# An antibody Fv against a Dictyostelium carrier domain

A tyrosine near the start of a helix marks this site on a carrier domain-containing protein from Dictyostelium. An arginine lies in the loop just before it, and a phenylalanine follows one helical turn later.

Target sequence: MGKIDKSKNEEKLKKIIAKYLGTKIEKIELSTLITNTAETRPYGKLFELYAKIEKEFDIQVPVEDMDKIKTVLNCLNYINYHQEN

Starting Fv: VH: DVQLQESGPSLVKPSQTLSLTCSVTGDSITSGAWSWIRKFPGNRLEYMGYVFYKDKKAYNPSLKSRISITRDTSKNQYYLDLNSVTTEDTATYYCANLDYAYWGQGTLVTVSA VL: DIVLTQSPATLSVTPGNSVSLSCRASQSVGNKLHWYQQKSHESPRLLIKFATTLESGIPSRFSGSGSGTDFTLSINSVETEDFGMYFCQQDKGFRFTFGGGTKLEIK

Predicted structure:
């Protein structure tokens, strides 16, 4: 079984999310929503985020799993699980 | 000013494959979700499916065995192939991106012997 | 699949009167319910997104309400240009569906 650096994953993910949301990395918390609740329909932007996450963390995110990923924490847990398994 | 335009045959025989093209101008199809939707003669709309990044697809389960939605990003076009059509597939076919409420004008395809 | 049931199938109204169109979902869609208008020989036009948000450029006589499973499109003082088909559409998750439509016609 592989051991992953979960703190390195958290740091990388927060950088990606900060760029996606257009904000500073220090404003990104584990509870931060990655879906834009004020603008609730541009799935295209969300798909671009998932594409970058797949590339950065070398994982696959099937469309049926995307509903499970709403916060930074949800996303981080998804990444850590799929890199270990 | 994004425009979507459907093209393809207006008449297809039963058991053949219905093949349509959506040509997109004013935006790139490399990102976003690019859909096919059809309207039956009784005015019912059916969401058929879409293609998105890395050629991932999401299809209506009722069509899953017969449908293929693909894209060619170099031509900025995406495609519908619907296999083994019957007269029940007679409809107006729309290409669309619902994120931005972009719709093509629609093309009527009649399936008839 | 989430089934959206629209009622009535046909609604006849005299211009100037107000109407309400119903859309009911077979399971909760939260606020992921959108309303389209389609007139003869035109493509669908988005009216209301996320149950209650009026799309830019749509007249204020249109409004949406509801959440979860029961949704309503209201048209205050119907105008002659409003006749046509109305569809609800849900995008909870990534498999979208449409309702069967309500035809709004002149009485």
């Amino acid at each position: 079984m592989g051991k992953i650096d979960k703190s390195k994953n958290e740091e990388k993910l927060k950088k990606i999310i900060a760029k996606y949301l257009g904000t500073k990395i220090e404003k990104i918390e584990l509870s931060t929503l990655i879906t834009n609740t004020a603008e609730t329909r541009p799935y295209g932007k969300l798909f671009e985020l998932y594409a970058k996450i797949e590339k950065e963390f070398d994982i696959q995110v099937p469309v049926e799993d995307m509903d499970k990923i709403k916060t930074v924490l949800n996303c981080l847990n998804y990444i850590n699980y799929h890199q270990e398994n | 000013d994004v425009q979507l335009q459907e093209s393809g045959p207006s008449l297809v025989k039963p058991s053949q494959t219905l093949s349509l093209t959506c040509s997109v101008t004013g935006d790139s199809i490399t990102s976003g979700a690019w859909s096919w939707i059809r309207k039956f003669p009784g005015n019912r709309l059916e969401y058929m499916g879409y293609v998105f990044y890395k050629d991932k697809k999401a299809y209506n389960p009722s069509l899953k065995s017969r449908i293929s939605i693909t894209r060619d990003t170099s031509k900025n076009q995406y495609y519908l192939d619907l296999n083994s059509v019957t007269t029940e597939d007679t409809a107006t076919y729309y290409c669309a991106n619902l994120d931005y409420a972009y719709w093509g004008q629609g093309t009527l395809v009649t399936v008839s012997a | 699949d989430i089934v959206l049931t629209q009622s009535p199938a046909t609604l006849s109204v005299t211009p100037g009167n107000s109407v309400s169109l119903s859309c009911r979902a077979s399971q909760s869609v939260g606020n992921k319910l959108h309303w389209y208008q389609q007139k003869s020989h035109e493509s669908p036009r988005l009216l209301i997104k996320f149950a209650t948000t009026l799309e830019s450029g749509i007249p204020s006589r249109f409004s949406g309400s509801g959440s979860g499973t029961d949704f309503t499109l209201s048209i205050n003082s119907v105008e002659t240009e409003d006749f046509g088909m109305y569809f609800c559409q849900q995008d909870k998750g990534f498999r979208f569906t449409f309702g069967g439509g309500t035809k709004l016609e002149i009485k």

Nothing here is measured in a lab: structures and outcomes alike are computed predictions. Heavy-chain residues carry the prefix H:, light-chain residues carry L:, and target residues have none. Numbering runs sequentially along each chain rather than following an antibody scheme.

At the start, CDR-H2 packs against F47 and forms salt bridges with E54. CDR-H3 meets the stretch from R41 to G44, while the light chain surrounds R41 and reaches a patch around V63 and M66. Each candidate is built on the running best and compared with it.

## The light chain and CDR-H3 around R41 and Y43

The first candidate, L:F50Y, comes out level with the start in the prediction. The phenylalanine in CDR-L2 packs against T40 and R41, whereas the tyrosine only grazes them and P42. L:Q89 also loses its hydrogen bond to R41. The added hydroxyl brings no evident benefit, and the start remains the running best.

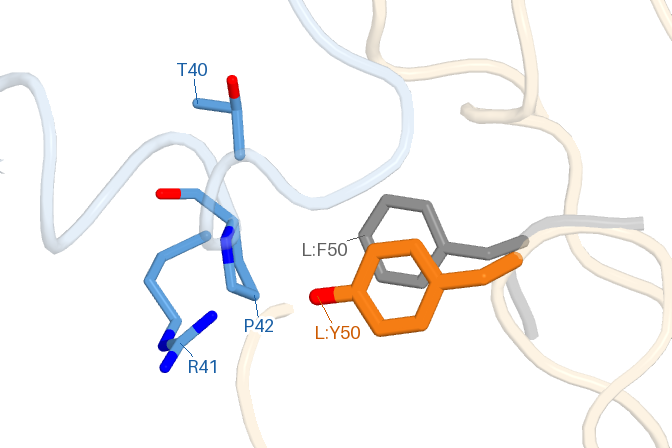
L:F50Y near T40, R41 and P42, with the old binder laid onto the new pose, the old side chain gray, the new one orange and target residues blue. In every panel, a dashed line is a polar contact in that particular model; the discussion ignores those that don't recur across predictions.

H:D99E falls behind in the prediction and is dropped. The aspartate in CDR-H3 lies against P42 and Y43 and hydrogen-bonds to the backbone of Y43 and G44. A negative charge generally suits the exposed amide groups at the start of a helix. Glutamate keeps that charge, but this candidate has no reliable pose, so its contacts cannot be interpreted.

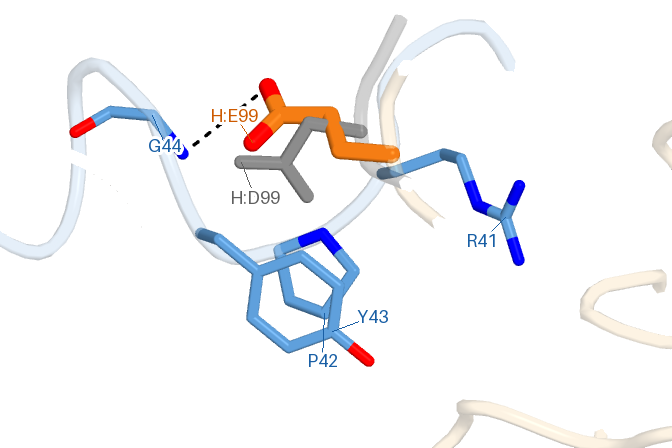
H:D99E with R41, P42, Y43 and G44.

With L:F50S, the prediction is essentially unchanged, and the phenylalanine stays. The small serine gives up the packing on T40 and R41 and merely brushes E39, while the backbone of L:G93 gains a hydrogen bond to Y43. Both substitutions at L:50 suggest that its packing is dispensable.

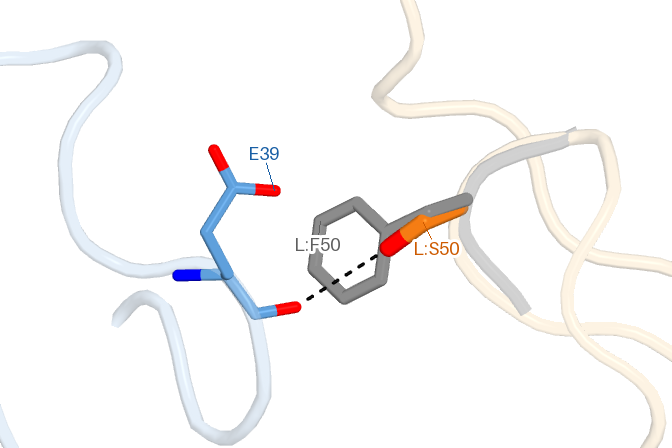
L:F50S near E39, with the old binder laid onto the new pose.

L:F94P comes out behind in the prediction and is discarded. The CDR-L3 phenylalanine spreads across Y43, F47, V63, M66 and D67, a largely hydrophobic patch. With proline, no dependable pose emerges. Its short ring may cover too little of the patch, or its rigid backbone may distort the loop.

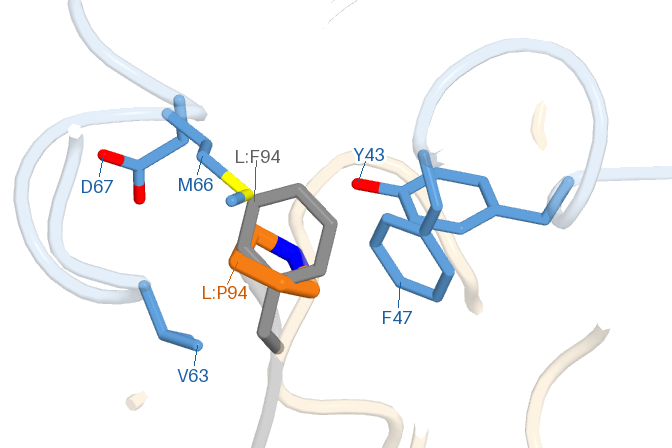
L:F94P with Y43, F47, V63, M66 and D67.

## CDR-H2 and CDR-L3 beside V63

H:K57T moves ahead in the prediction and becomes the running best. Both lysine and threonine make only glancing contact with V63, so the contacts do not explain the gain. An indirect effect on the shape of CDR-H2 is possible.

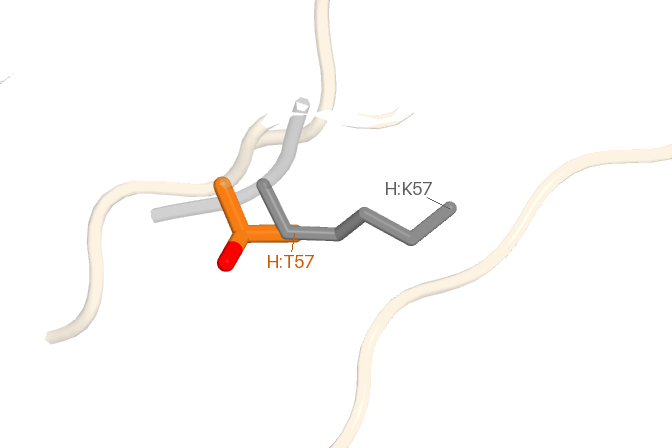
H:K57T, with no target residue close enough to be drawn.

For L:F94L the prediction is about even, and the mutation is not adopted. The phenylalanine now also reaches L46. Leucine loses that contact and the one with Y43, but keeps F47, V63, M66 and D67 and adds a hydrogen bond from its backbone to D67. An aliphatic side chain apparently serves here about as well as a ring.

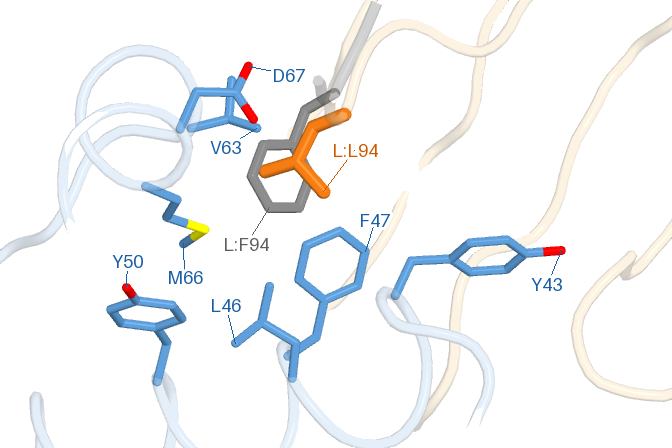
L:F94L with Y43, L46, F47, V63, M66 and D67.

## The start of the helix and the edge at D67

H:D99Q lands behind the running best in the prediction, so aspartate stays. The neutral glutamine still packs on Y43 but lacks the hydrogen bond to the G44 backbone. The surroundings shift too: H:Y53 leaves F47, L:H34 moves from R41 to P42, and L:Y36 loses its bond to R41. New contacts from H:Y100 to R41 and from L:K49 to the T40 backbone do not appear to compensate. The missing charge may matter, although glutamate's earlier result shows that charge alone is not enough.

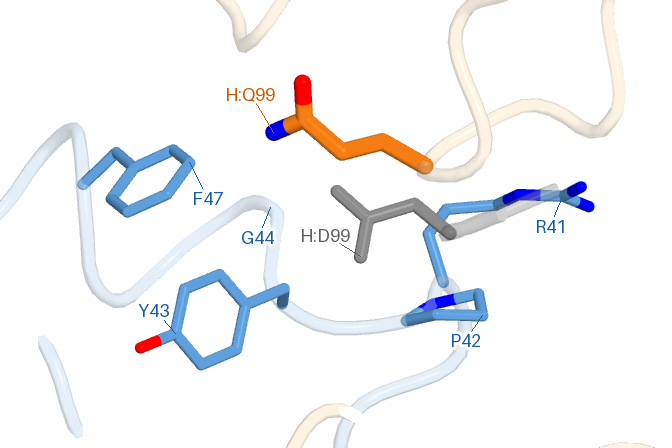
H:D99Q with R41, P42, Y43, G44 and F47.

Together, H:D99E and L:G93S come out level in the prediction, and neither is carried forward. Glutamate reproduces the aspartate's packing on Y43 and its bond to the G44 backbone. Serine hydrogen-bonds to D67, which glycine hardly reaches, and the L:F94 backbone bonds to D67 as well. Meanwhile H:A33 loses F47. The effect of glutamate seems to depend on the rest of the design.

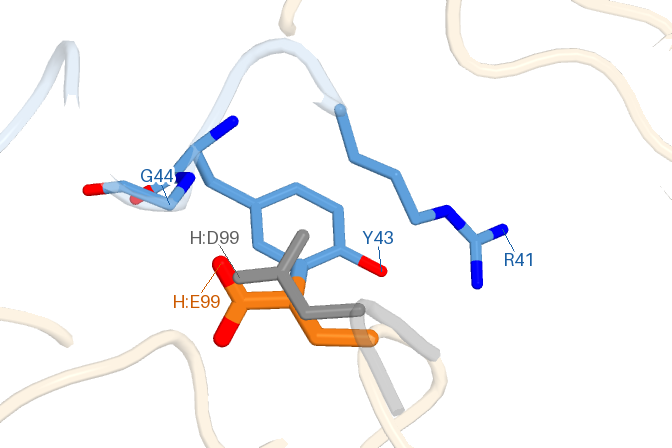
H:D99E with R41, Y43 and G44.

L:G93N comes out ahead in the prediction and joins H:K57T in the running best. Like the glycine, the asparagine only skims D67, so no new contact accounts for the result. Replacing a flexible glycine might steady CDR-L3, but that is conjecture.

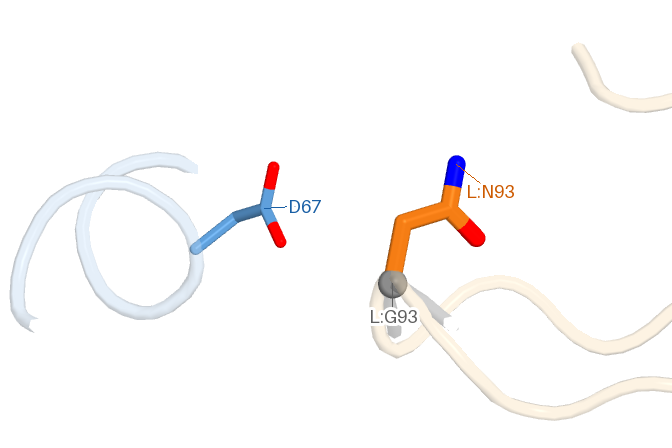
L:G93N beside D67.

## The aromatic and hydrophobic surface

L:F96R leaves the prediction much where it was and is set aside. Arginine packs on Y43 as the CDR-L3 phenylalanine does, but brings a positive charge close to R41. H:A33 and H:Y50 gain packing on Y43, and the L:R95 backbone hydrogen-bonds to it. These additions may offset the repulsion.

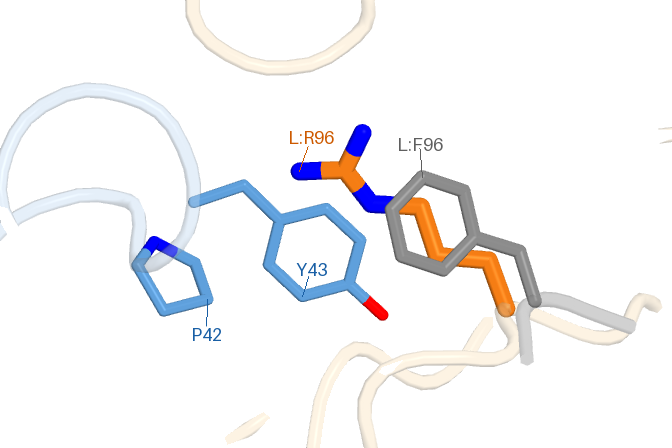
L:F96R with P42 and Y43.

L:F94D ends up far behind in the prediction and is dropped. The phenylalanine's spread over Y43, L46, F47, V63, M66 and D67 gives way to an uncertain pose. Burying a carboxylate among hydrophobic residues is generally costly, particularly beside the acidic D67. With the proline and leucine results, this suggests a need for nonpolar bulk.

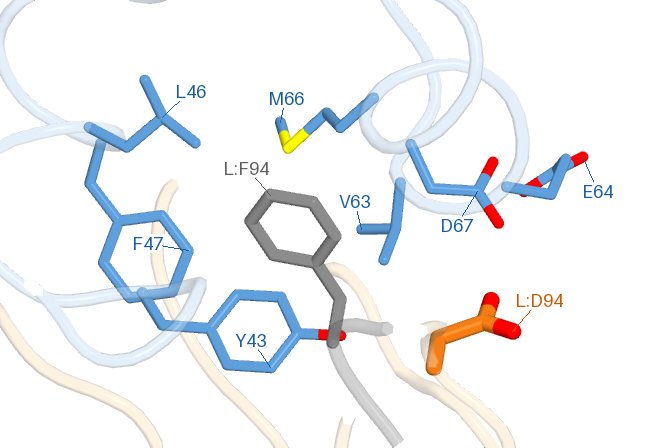
L:F94D with Y43, L46, F47, V63, E64, M66 and D67.

H:F52I pulls ahead in the prediction and is added to the running best. The CDR-H2 phenylalanine touches F47, V63 and M66. Isoleucine keeps only F47, and H:K56 now packs on V63. The smaller, branched side chain may let the loop settle more comfortably, a reminder that touching more residues need not mean a better fit.

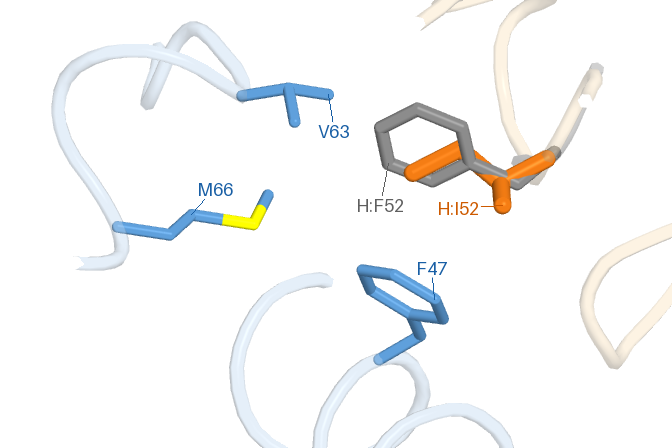
H:F52I with F47, V63 and M66.

With H:T57L the design slips behind in the prediction, so threonine is retained. Either residue is barely in reach of V63, and although H:I52 gains packing there, the contacts offer no reason for the loss. Threonine's advantage over both lysine and leucine could reflect a preference of the binder's own backbone.

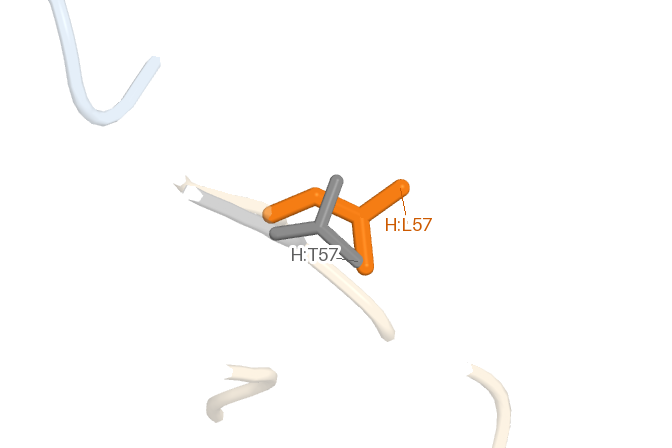
H:T57L, with no target residue close enough to be drawn.

## The heavy chain along the helix

The pair H:S31R and H:D99K comes out far behind in the prediction and is discarded. In CDR-H1, arginine only grazes E48, as serine does. Lysine packs on Y43 and G44 but loses the hydrogen bond to the G44 backbone. H:Y53 leaves M66, while H:I52 and H:A58 gain V63 and H:K56 bonds to Q60. A positive charge near R41 and the helix start is a plausible liability, though the two mutations cannot be judged separately.

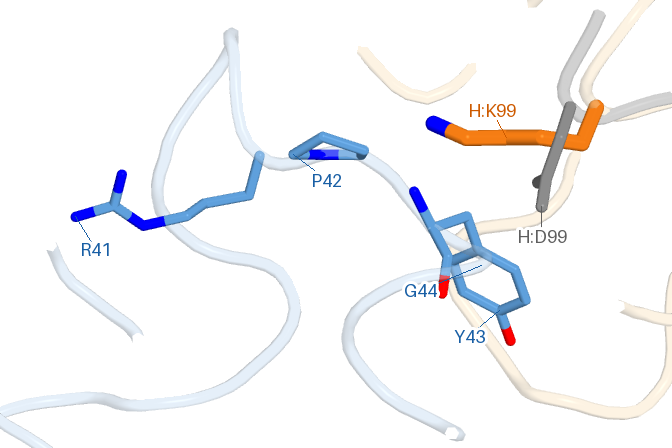
H:D99K with R41, P42, Y43 and G44.

Combining H:L98D with L:N93Y puts the design behind in the prediction, and neither is kept. The aspartate packs on P42 in place of the bond from the leucine's backbone to R41, and the tyrosine rests on D67, which asparagine only skims. H:I52 and H:A58 gain V63, and H:Y53 trades M66 for a bond to the A51 backbone. H:D99 loses its hold on both Y43 and G44, which may be the main cost. Either mutation could be responsible.

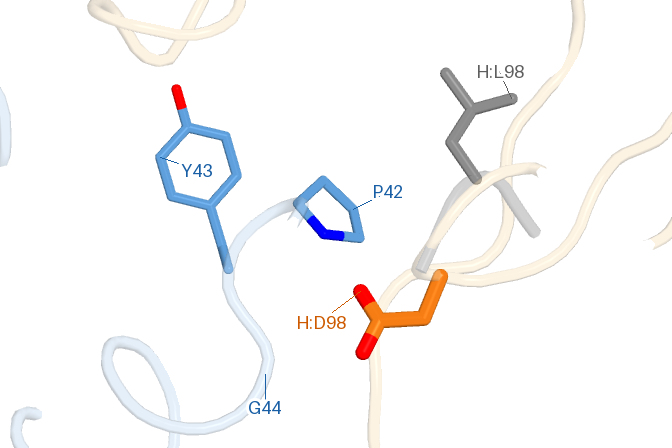
H:L98D with P42, Y43 and G44, with the old binder laid onto the new pose.

H:Y50D trails the running best in the prediction, so tyrosine stays. Its ring packs on F47, whereas aspartate finds no lasting target contact. The L:F94 backbone gains a bond to D67, but this apparently does not make up for losing nonpolar cover on F47.

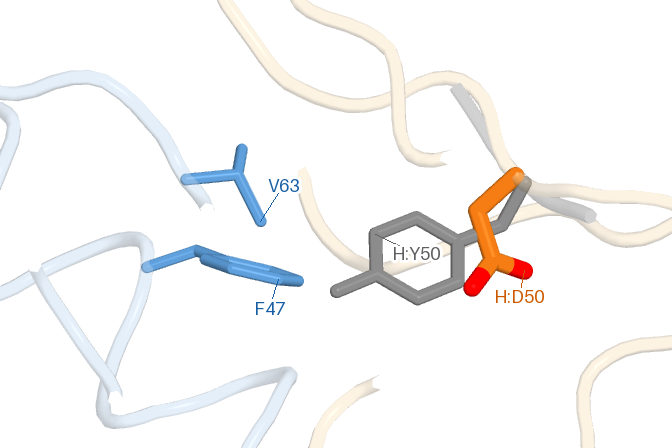
H:Y50D with F47 and V63.

## Across CDR-H3 and CDR-L3

H:D99E with L:F94L comes out ahead in the prediction, and both enter the running best. Glutamate keeps the aspartate's contacts with Y43 and G44, adds packing on R41, and hydrogen-bonds to Y43 through its own backbone. Leucine keeps L46, F47, M66 and D67, picks up V63, and bonds to D67 through its backbone. H:Y53 gains a bond to the A51 backbone but leaves Y50, H:A33 leaves F47, and H:K56 leaves V63. Neither mutation helped alone in earlier backgrounds, so the gain may come from the pairing or from the changes adopted since.

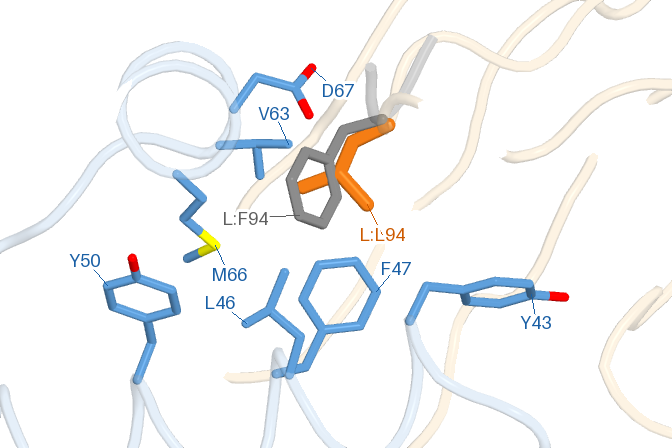
L:F94L with Y43, L46, F47, V63, M66 and D67.

## What the target wants from a binder

The best design overall carries H:F52I, H:K57T, H:D99E, L:G93N and L:F94L. It comes out far ahead of the start in the prediction, with a confidently modelled interface.

Final Fv: VH: DVQLQESGPSLVKPSQTLSLTCSVTGDSITSGAWSWIRKFPGNRLEYMGYVIYKDKTAYNPSLKSRISITRDTSKNQYYLDLNSVTTEDTATYYCANLEYAYWGQGTLVTVSA VL: DIVLTQSPATLSVTPGNSVSLSCRASQSVGNKLHWYQQKSHESPRLLIKFATTLESGIPSRFSGSGSGTDFTLSINSVETEDFGMYFCQQDKNLRFTFGGGTKLEIK

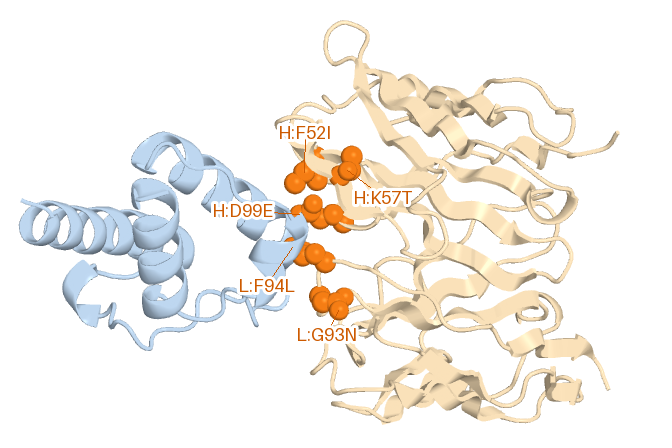
The whole final complex, with the target pale blue, the binder pale orange and side chains that differ from the start as orange spheres.

The predictions favor nonpolar cover over F47 and the neighboring L46, V63 and M66, supplied by tyrosine at H:50, isoleucine at H:52, and leucine or phenylalanine at L:94. At the helix start they favor an acidic H:99 that packs on Y43 and bonds to the G44 backbone, with the choice of aspartate or glutamate depending on context. H:Y53, H:K54 and H:K56 engage E54 in both the starting and final models, though no candidate tests them.

Threonine at H:57 and asparagine at L:93 are favored despite scant contact, while L:50 and L:96 tolerate the substitutions tried. The predictions argue against aspartate at H:50 or L:94, proline at L:94, leucine at H:57 and glutamine at H:99, and less directly against lysine at H:99.